Binder design against a prohead protease from Clostridiaceae

Target sequence: MIMREKLKKDLFDKRITDIVANRIYLIHVPEGEECGDIYIEYMFYNKSKTDYSSNRALYRKHYIQIDIFSIGDFTDLENALEEVLQEKGYCDIESVDGFEEKTKLYTLKYRCTYKERLNA

Starting minibinder: GRKLDLKNPEDARELIERIKEAALRYMADIDEDRGETVAENIADALKEYGGRVDYILKHYREKVSPEDFKKAESFEKFAADVRELVKELLLN

Computed backbone of the complex, before any changes:
């Protein structure tokens, strides 16, 4: 809903798109798509109500995974992504490096959260 | 029958509720919020990728673990239910 549109908008920040252009894909890059040397996949993997007042949750916490795929160096994108995420209010930012054998791509898999304020 | 238009918020919500019911049926340790997240991912992808349900389900399987499902066959049953919903509600 609004949060899913916000994440897409935040990921299309110029600092990120200067590096990956429009190669930012929900779930998985489409077959046949030219994904270049470096690209992003993203997905929400959970949400939960949090921060209860006596009778109602005040927030909904969204759980997000953002994956960088690169044939090599992703330092500039890593720095841009972390800067954008921090600036746009994402929390609990952590990442795990990896390598995907079937595609021969280096991976940097981020997980983070965002607290959406619930209306009373 | 009437086909859903995923650009219409009420139609998108109806599809999401139907997929959520399938997720709750087949996934392990799942609640309404997590089920809705799963359903929103798939509905969003259906909208973004023009109803390519087999493509979406193939790659969604790569994003989940066997432990996310109740039994070894549960993902395939979930996927079958989603494909039937797409045929029923989006395709003619």
């Amino acid at each position: 809903m609004i949060m899913r549109e916000k994440l897409k908008k935040d990921l299309f920040d110029k600092r990120i798109t200067d590096i990956v252009a429009n190669r930012i894909y929900l779930i998985h890059v489409p077959e046949g798509e030219e994904c270049g040397d470096i690209y992003i996949e993203y997905m929400f993997y959970n949400k939960s109500k949090t921060d209860y007042s006596s009778n109602r949750a005040l927030y909904r916490k969204h759980y997000i995974q953002i994956d960088i795929f690169s044939i090599g160096d992703f330092t500039d994108l890593e720095n841009a992504l972390e800067e954008v995420l921090q600036e746009k209010g994402y929390c609990d930012i952590e990442s795990v490096d990896g390598f995907e054998e079937k595609t021969k791509l280096y991976t940097l898999k981020y997980r983070c959260t965002y607290k959406e304020r619930l209306n009373a | 029958g009437r086909k859903l238009d995923l650009k219409n918020p009420e139609d998108a919500r109806e599809l999401i509720e139907r997929i959520k019911e399938a997720a709750l049926r087949y996934m392990a340790d799942i609640d309404e919020d997590r089920g809705e997240t799963v359903a929103e991912n798939i509905a969003d992808a259906l909208k973004e990728y023009g109803g390519r349900v087999d493509y979406i389900l193939k790659h969604y399987r790569e994003k989940v673990s066997p432990e996310d499902f109740k039994k070894a066959e549960s993902f395939e049953k979930f996927a079958a239910d989603v494909r039937e919903l797409v045929k029923e509600l989006l395709l003619n």

All structures and binding changes described here were computed by a predictive model, not measured.

1. The first edit to the binder, p.Glu48Asp, shortened a helix 2 side chain that formed a salt bridge with the target's Lys8. Predicted binding was essentially unchanged, and the starting design remained the incumbent. Asp48 only grazed target Lys8 and Leu26, suggesting that the bridge was dispensable, at least while the negative charge stayed.

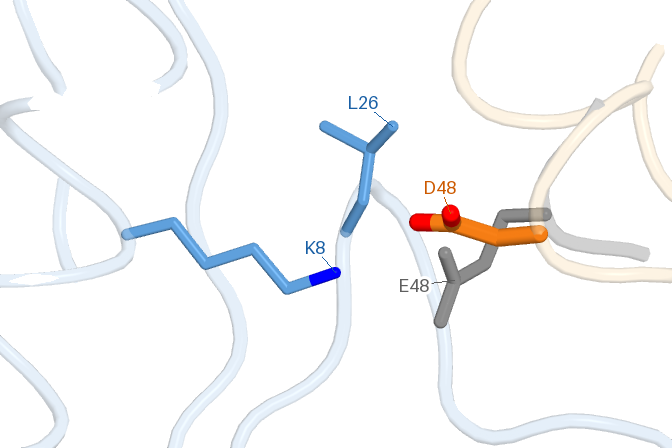
The edit p.Glu48Asp beside Lys8 and Leu26, with the old side chain in gray, the new one in orange and target residues in blue. Here and below, any dashes link polar atoms that lie close in one sampled model; the text goes by what most predictions agree on, which may be fewer bonds.

2. In helix 2, p.Thr37Val replaced a threonine resting against the target's Phe44, Tyr45 and Asn46. Predicted binding was stronger, and this variant became the incumbent. Val37 kept those contacts, reached target Lys47 and hydrogen-bonded through its backbone to target Arg4. Exchanging a hydroxyl for a methyl probably suited this partly aromatic surface while preserving the branched shape.

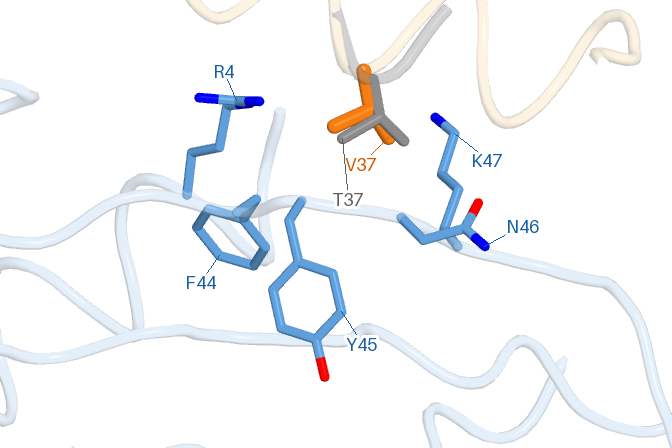
The edit p.Thr37Val with target Arg4 and Phe44 through Lys47.

3. This trial combined p.Arg52Gln, at a loop residue that brushed the target's Pro30, with p.Ser74Glu, at a helix 4 residue without lasting target contact. The pair was predicted to boost binding and was carried forward. Gln52 hydrogen-bonded to the backbone of target Glu31, binder Tyr60 gained contact with target Ile27, and Glu74 stayed off the interface. The new contacts may have helped, but neither edit was tested alone.

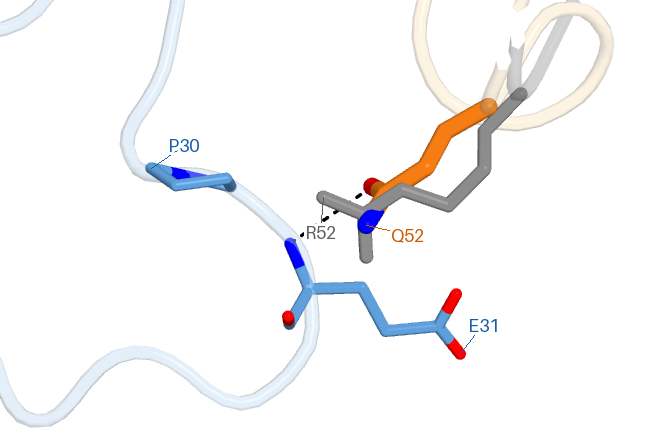
The edit p.Arg52Gln near target Pro30 and Glu31.

4. The edit p.Lys63Leu altered a helix 3 lysine that lay against the target's Ile27 and Met43, hydrogen-bonded to the Ile27 backbone and formed salt bridges with target Glu41 and Asp67. Predicted binding was weaker, so the incumbent stood. Leucine retained only the nonpolar contacts. The site apparently needed lysine's charged tip as well as its hydrocarbon stem.

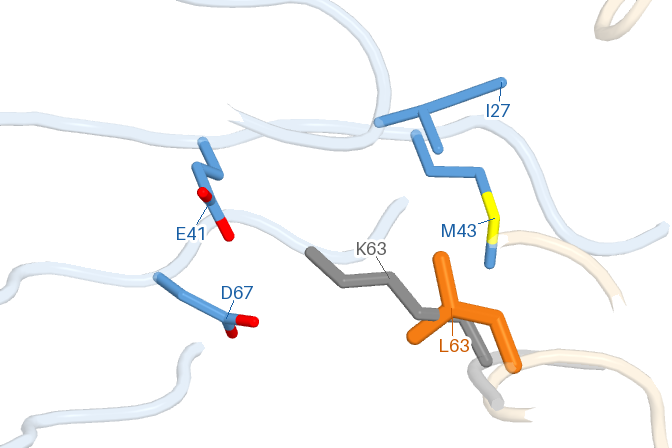
The edit p.Lys63Leu among target Ile27, Glu41, Met43 and Asp67.

5. Next came p.Ala45Asn and p.Tyr49Glu, both in helix 2. Ala45 had lightly touched the target's Leu26 and Ile27, while Tyr49 had hydrogen-bonded to the Leu26 backbone and leaned on target Pro30. The pair was predicted to destabilize the complex greatly and was dropped. Asn45 merely skimmed Leu26, as Glu49 did Pro30, and binder Gln52 and His59 lost their hydrogen bonds to the target. Removing the ring may have loosened this region, though the asparagine could share responsibility.

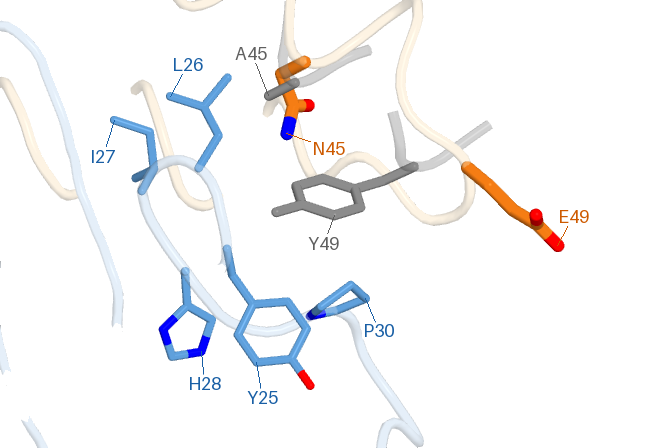
The edits p.Tyr49Glu and p.Ala45Asn near target Tyr25 through His28 and Pro30.

6. On its own, p.Ala45Ser added a hydroxyl to the alanine at the fringe of target Leu26 and Ile27. Predicted binding weakened, and the edit was discarded. Serine made the same faint contacts, while binder Val37 and Asn41 gained interactions with target Arg4 and Ile27, respectively. Contacts therefore did not explain the loss; a polar group may have suited these nonpolar neighbors, or the helix, less well.

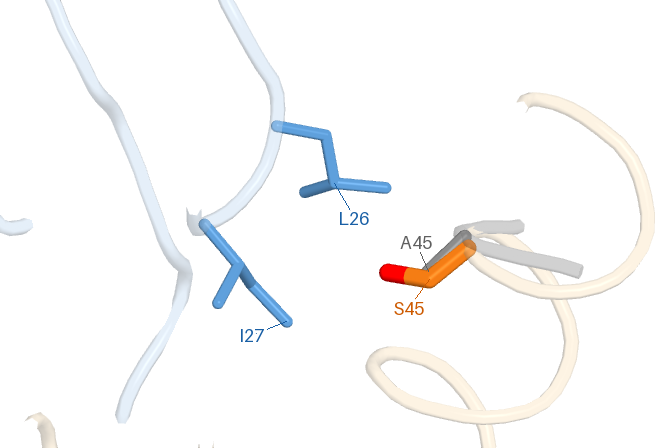
The edit p.Ala45Ser beside target Leu26 and Ile27.

7. The edits p.Gln52Phe and p.Tyr60Phe changed the loop glutamine bonded to the target's Glu31 backbone and a helix 3 tyrosine lying against target Ile27 and Met43. Predicted binding was much weaker, and neither was kept. The binder shifted, leaving both phenylalanines without steady target contact, and binder His59 lost its hydrogen bond to target His28. Either discarded polar group might have helped position the binder.

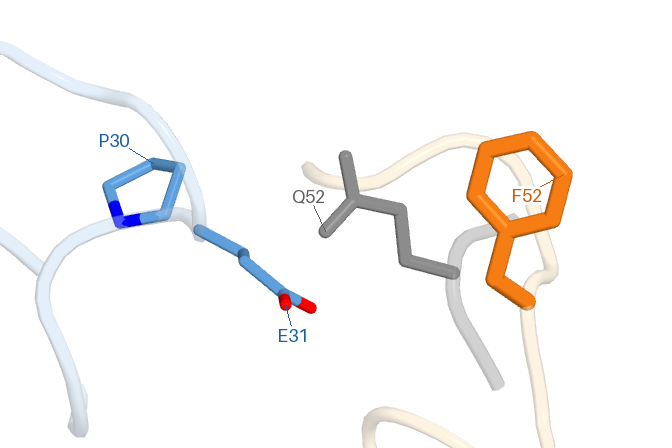
The edit p.Gln52Phe near target Pro30 and Glu31.

8. With p.Glu40Arg, the charge was reversed at a helix 2 residue that formed salt bridges with the target's Arg4 and Lys47. This was predicted to diminish binding sharply, leaving the incumbent in place. Arg40 still touched Arg4, but the bridges were gone. A positive charge between these basic residues probably turned attraction into repulsion.

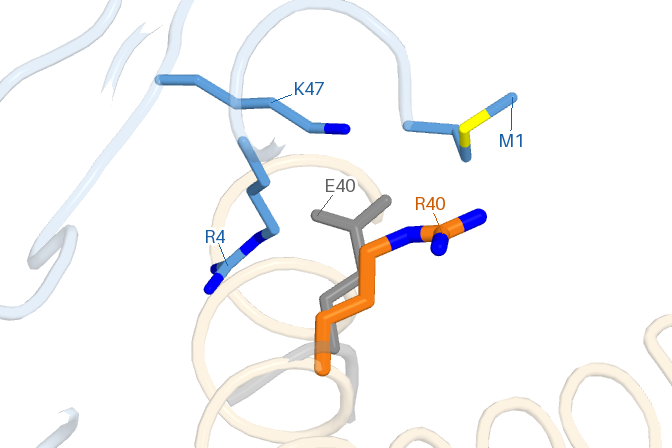
The edit p.Glu40Arg with target Met1, Arg4 and Lys47.

9. In helix 3, p.Tyr55Met replaced a ring that covered the target's His28, Pro30 and Glu31 and hydrogen-bonded to His28 and the backbone of target Val29. The modelled complex was destabilized, and the tyrosine stayed. Methionine touched only Pro30 and Glu31. Either the ring's broad face or its hydroxyl could have accounted for the difference.

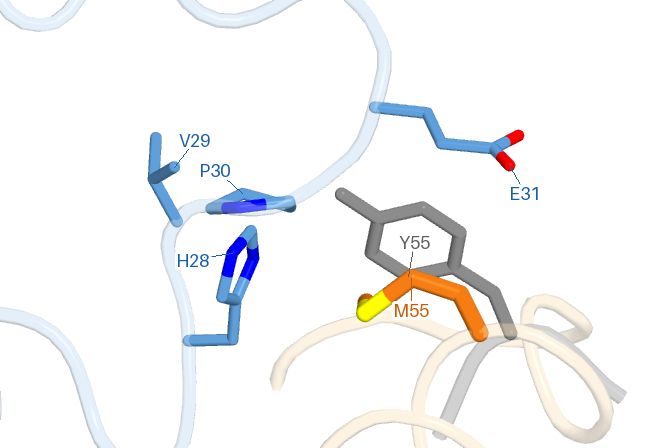
The edit p.Tyr55Met against target His28 through Glu31.

10. This trial paired p.Val37Leu, at the valine nestled against target Phe44 through Lys47, with p.Asp44Lys, at a helix 2 aspartate salt-bridged to target Arg4. Predicted binding fell steeply, and both were dropped. Leu37 preserved valine's contacts, although binder Glu36 no longer rested on Lys47, and Lys44 met Arg4 with a like charge. Charge reversal seemed the likelier cause, but leucine's extra bulk could not be excluded.

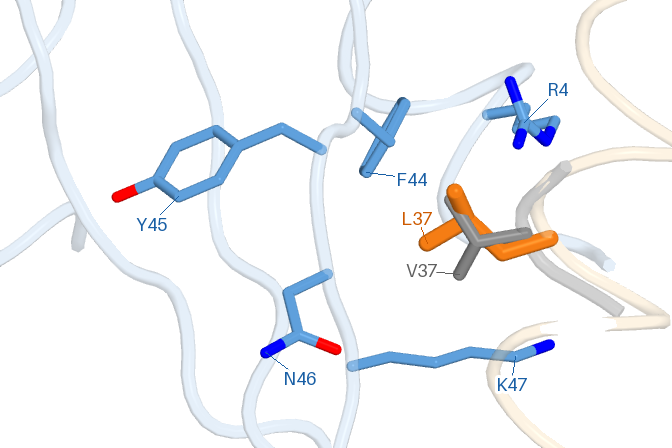
The edit p.Val37Leu with target Arg4 and Phe44 through Lys47.

11. The edits p.Asn41Val and p.Tyr55Lys replaced a helix 2 asparagine hydrogen-bonded to the target's Arg4 and Phe44 backbone, and the tyrosine covering the target's His28 to Glu31 loop. Together they were predicted to destabilize the complex severely, so the incumbent held. Val41 touched only target Ile27 and Lys55 only Glu31, while binder Glu48, Gln52 and His59 lost polar interactions. Disturbing both regions probably loosened the interface, though the effects could not be separated.

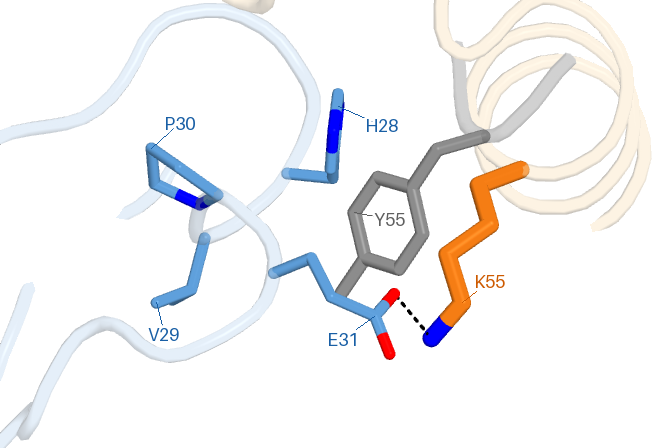
The edit p.Tyr55Lys against target His28 through Glu31.

12. The edit p.Tyr55Phe removed just the hydroxyl that hydrogen-bonded to target His28 and Val29. Predicted binding stayed about level, and the incumbent was retained. Phe55 lay along the target loop from His28 to Glu31, although binder Gln52 lost its hydrogen bond and binder Tyr60 its contact with target Ile27. Read alongside the methionine variant, this suggested that the ring mattered more than the hydroxyl.

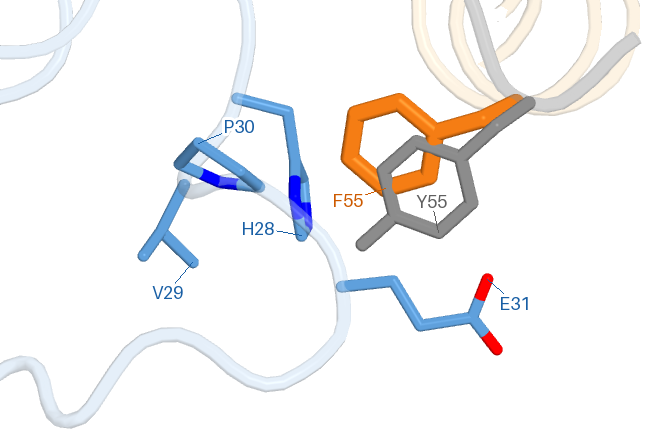
The edit p.Tyr55Phe against target His28 through Glu31.

13. With p.Asn41Asp, an acid replaced the amide that hydrogen-bonded to the target's Arg4 and Phe44 backbone. Predicted binding was far weaker, and the edit was set aside. Asp41 formed a salt bridge with Arg4 and still bonded to the Phe44 backbone, so the contacts offered no clear explanation. Partly burying a charge beside binder Glu40 and Asp44 may have cost more than the bridge returned.

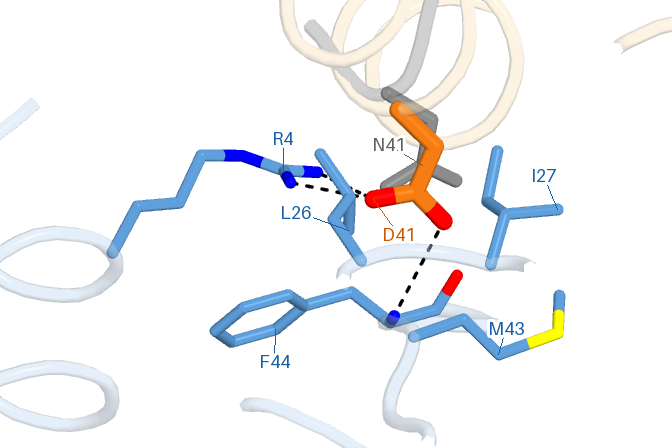
The edit p.Asn41Asp among target Arg4, Leu26, Ile27, Met43 and Phe44.

14. In helix 2, p.Arg34Gln changed an arginine resting on the target's Asn46, and p.Glu48Lys changed the partner of target Lys8. The combination was predicted to diminish binding greatly and was not kept. Gln34 scarcely reached Asn46, while Lys48 touched target Leu26 and brought its positive charge close to Lys8. Lost packing and repulsion were both plausible causes.

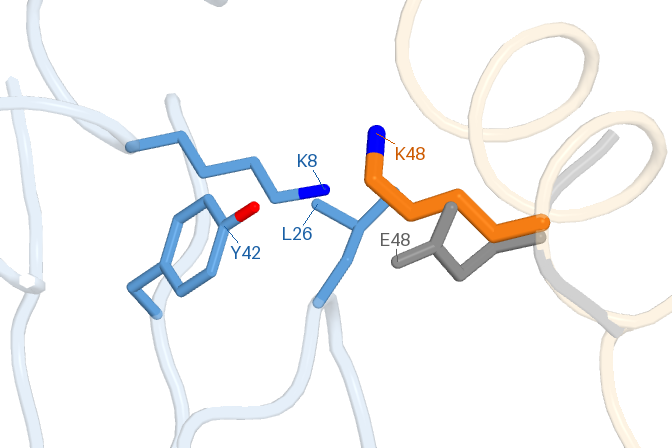
The edit p.Glu48Lys near target Lys8, Leu26 and Tyr42.

15. The edit p.Ser65Pro altered a loop serine that had no steady contact with the target. It was predicted to stabilize the complex, and the variant became the incumbent. Pro65 settled against target Tyr45. Proline often stacks well on aromatic rings, and it may also have stiffened the loop.

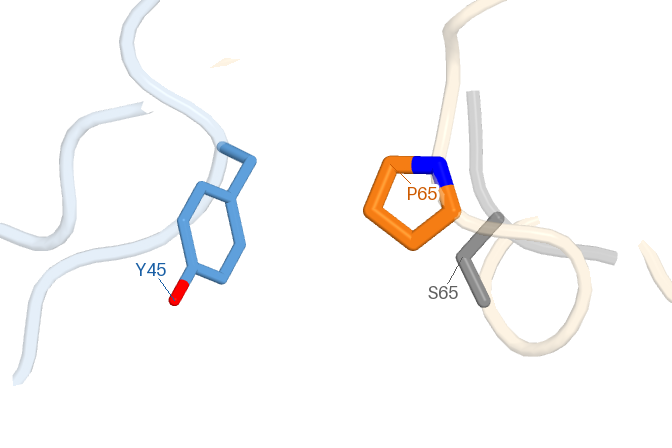
The edit p.Ser65Pro beside target Tyr45.

16. With p.Arg34His, a shorter ring replaced the arginine lying against target Asn46. Predicted binding was much weaker, so arginine remained. His34 still touched Asn46, and binder Tyr55 gained a hydrogen bond to target His28, leaving the loss unexplained by contacts. Arginine's length or charge may have mattered, as the earlier glutamine also lacked both.

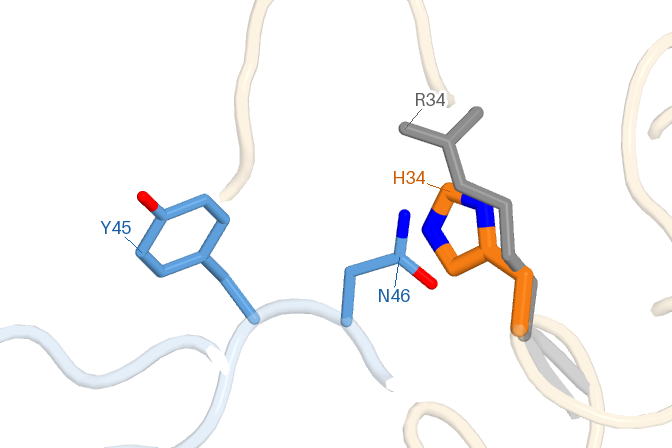
The edit p.Arg34His near target Tyr45 and Asn46.

17. The edit p.Glu48Asp was retried on the current incumbent, where Glu48 still formed its salt bridge with target Lys8. Again predicted binding hardly moved, and glutamate stayed. Asp48 only brushed target Lys8 and Leu26, and binder Asp33 lost a salt bridge with target Arg60. Neither bridge appeared essential.

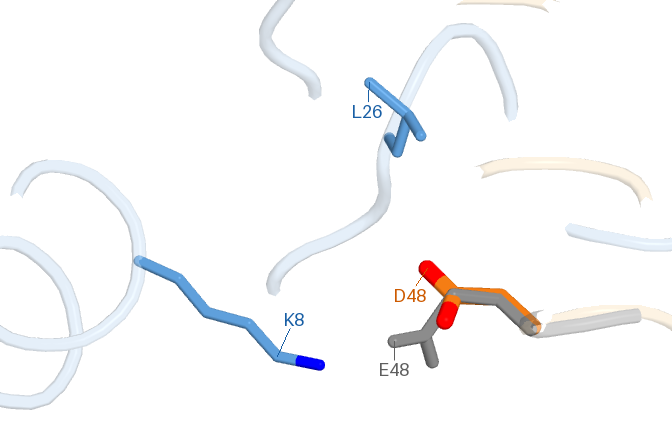
The edit p.Glu48Asp beside target Lys8 and Leu26.

The best design overall came from trial 15 and carried p.Thr37Val, p.Arg52Gln, p.Ser65Pro and p.Ser74Glu. Its predicted binding was far stronger than that of the starting design, with a confidently modelled interface.

Final sequence: GRKLDLKNPEDARELIERIKEAALRYMADIDEDRGEVVAENIADALKEYGGQVDYILKHYREKVPPEDFKKAEEFEKFAADVRELVKELLLN

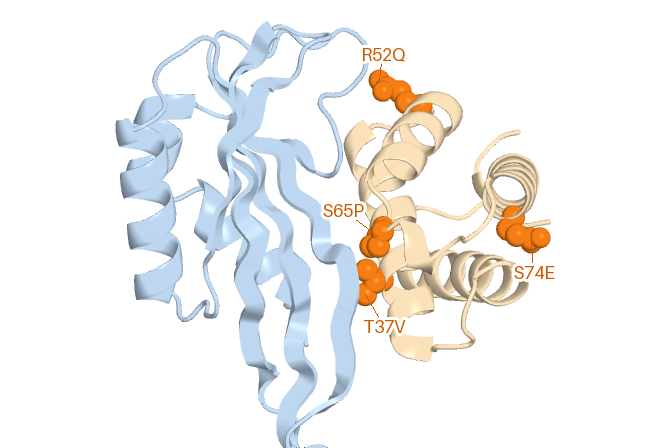
The final complex, with the target in pale blue, the binder in pale orange and side chains differing from the start as orange spheres.

Along the target strand from Phe44 to Lys47, the predictions favored nonpolar packing from binder Val37 and Pro65, arginine at binder position 34 and a neutral amide at 41. They favored acidic residues facing the target's basic ones, most clearly Glu40 between Arg4 and Lys47. Acids at 44 and 48 also looked preferable, though lysine was tried there only in pairs, and either acid served at 48.

Around target Leu26 to Glu31, the predictions favored an aromatic ring at binder position 55, alanine at 45 and a lysine at 63 that also reached target Glu41. Tyr49, Gln52 and Tyr60 were supported less directly, through paired edits. The changes to avoid, on these predictions, were positive charge near the target's basic residues, an acid at 41, polar replacements at 45, shortening Arg34, and losing either the ring at 55 or the charge at 63.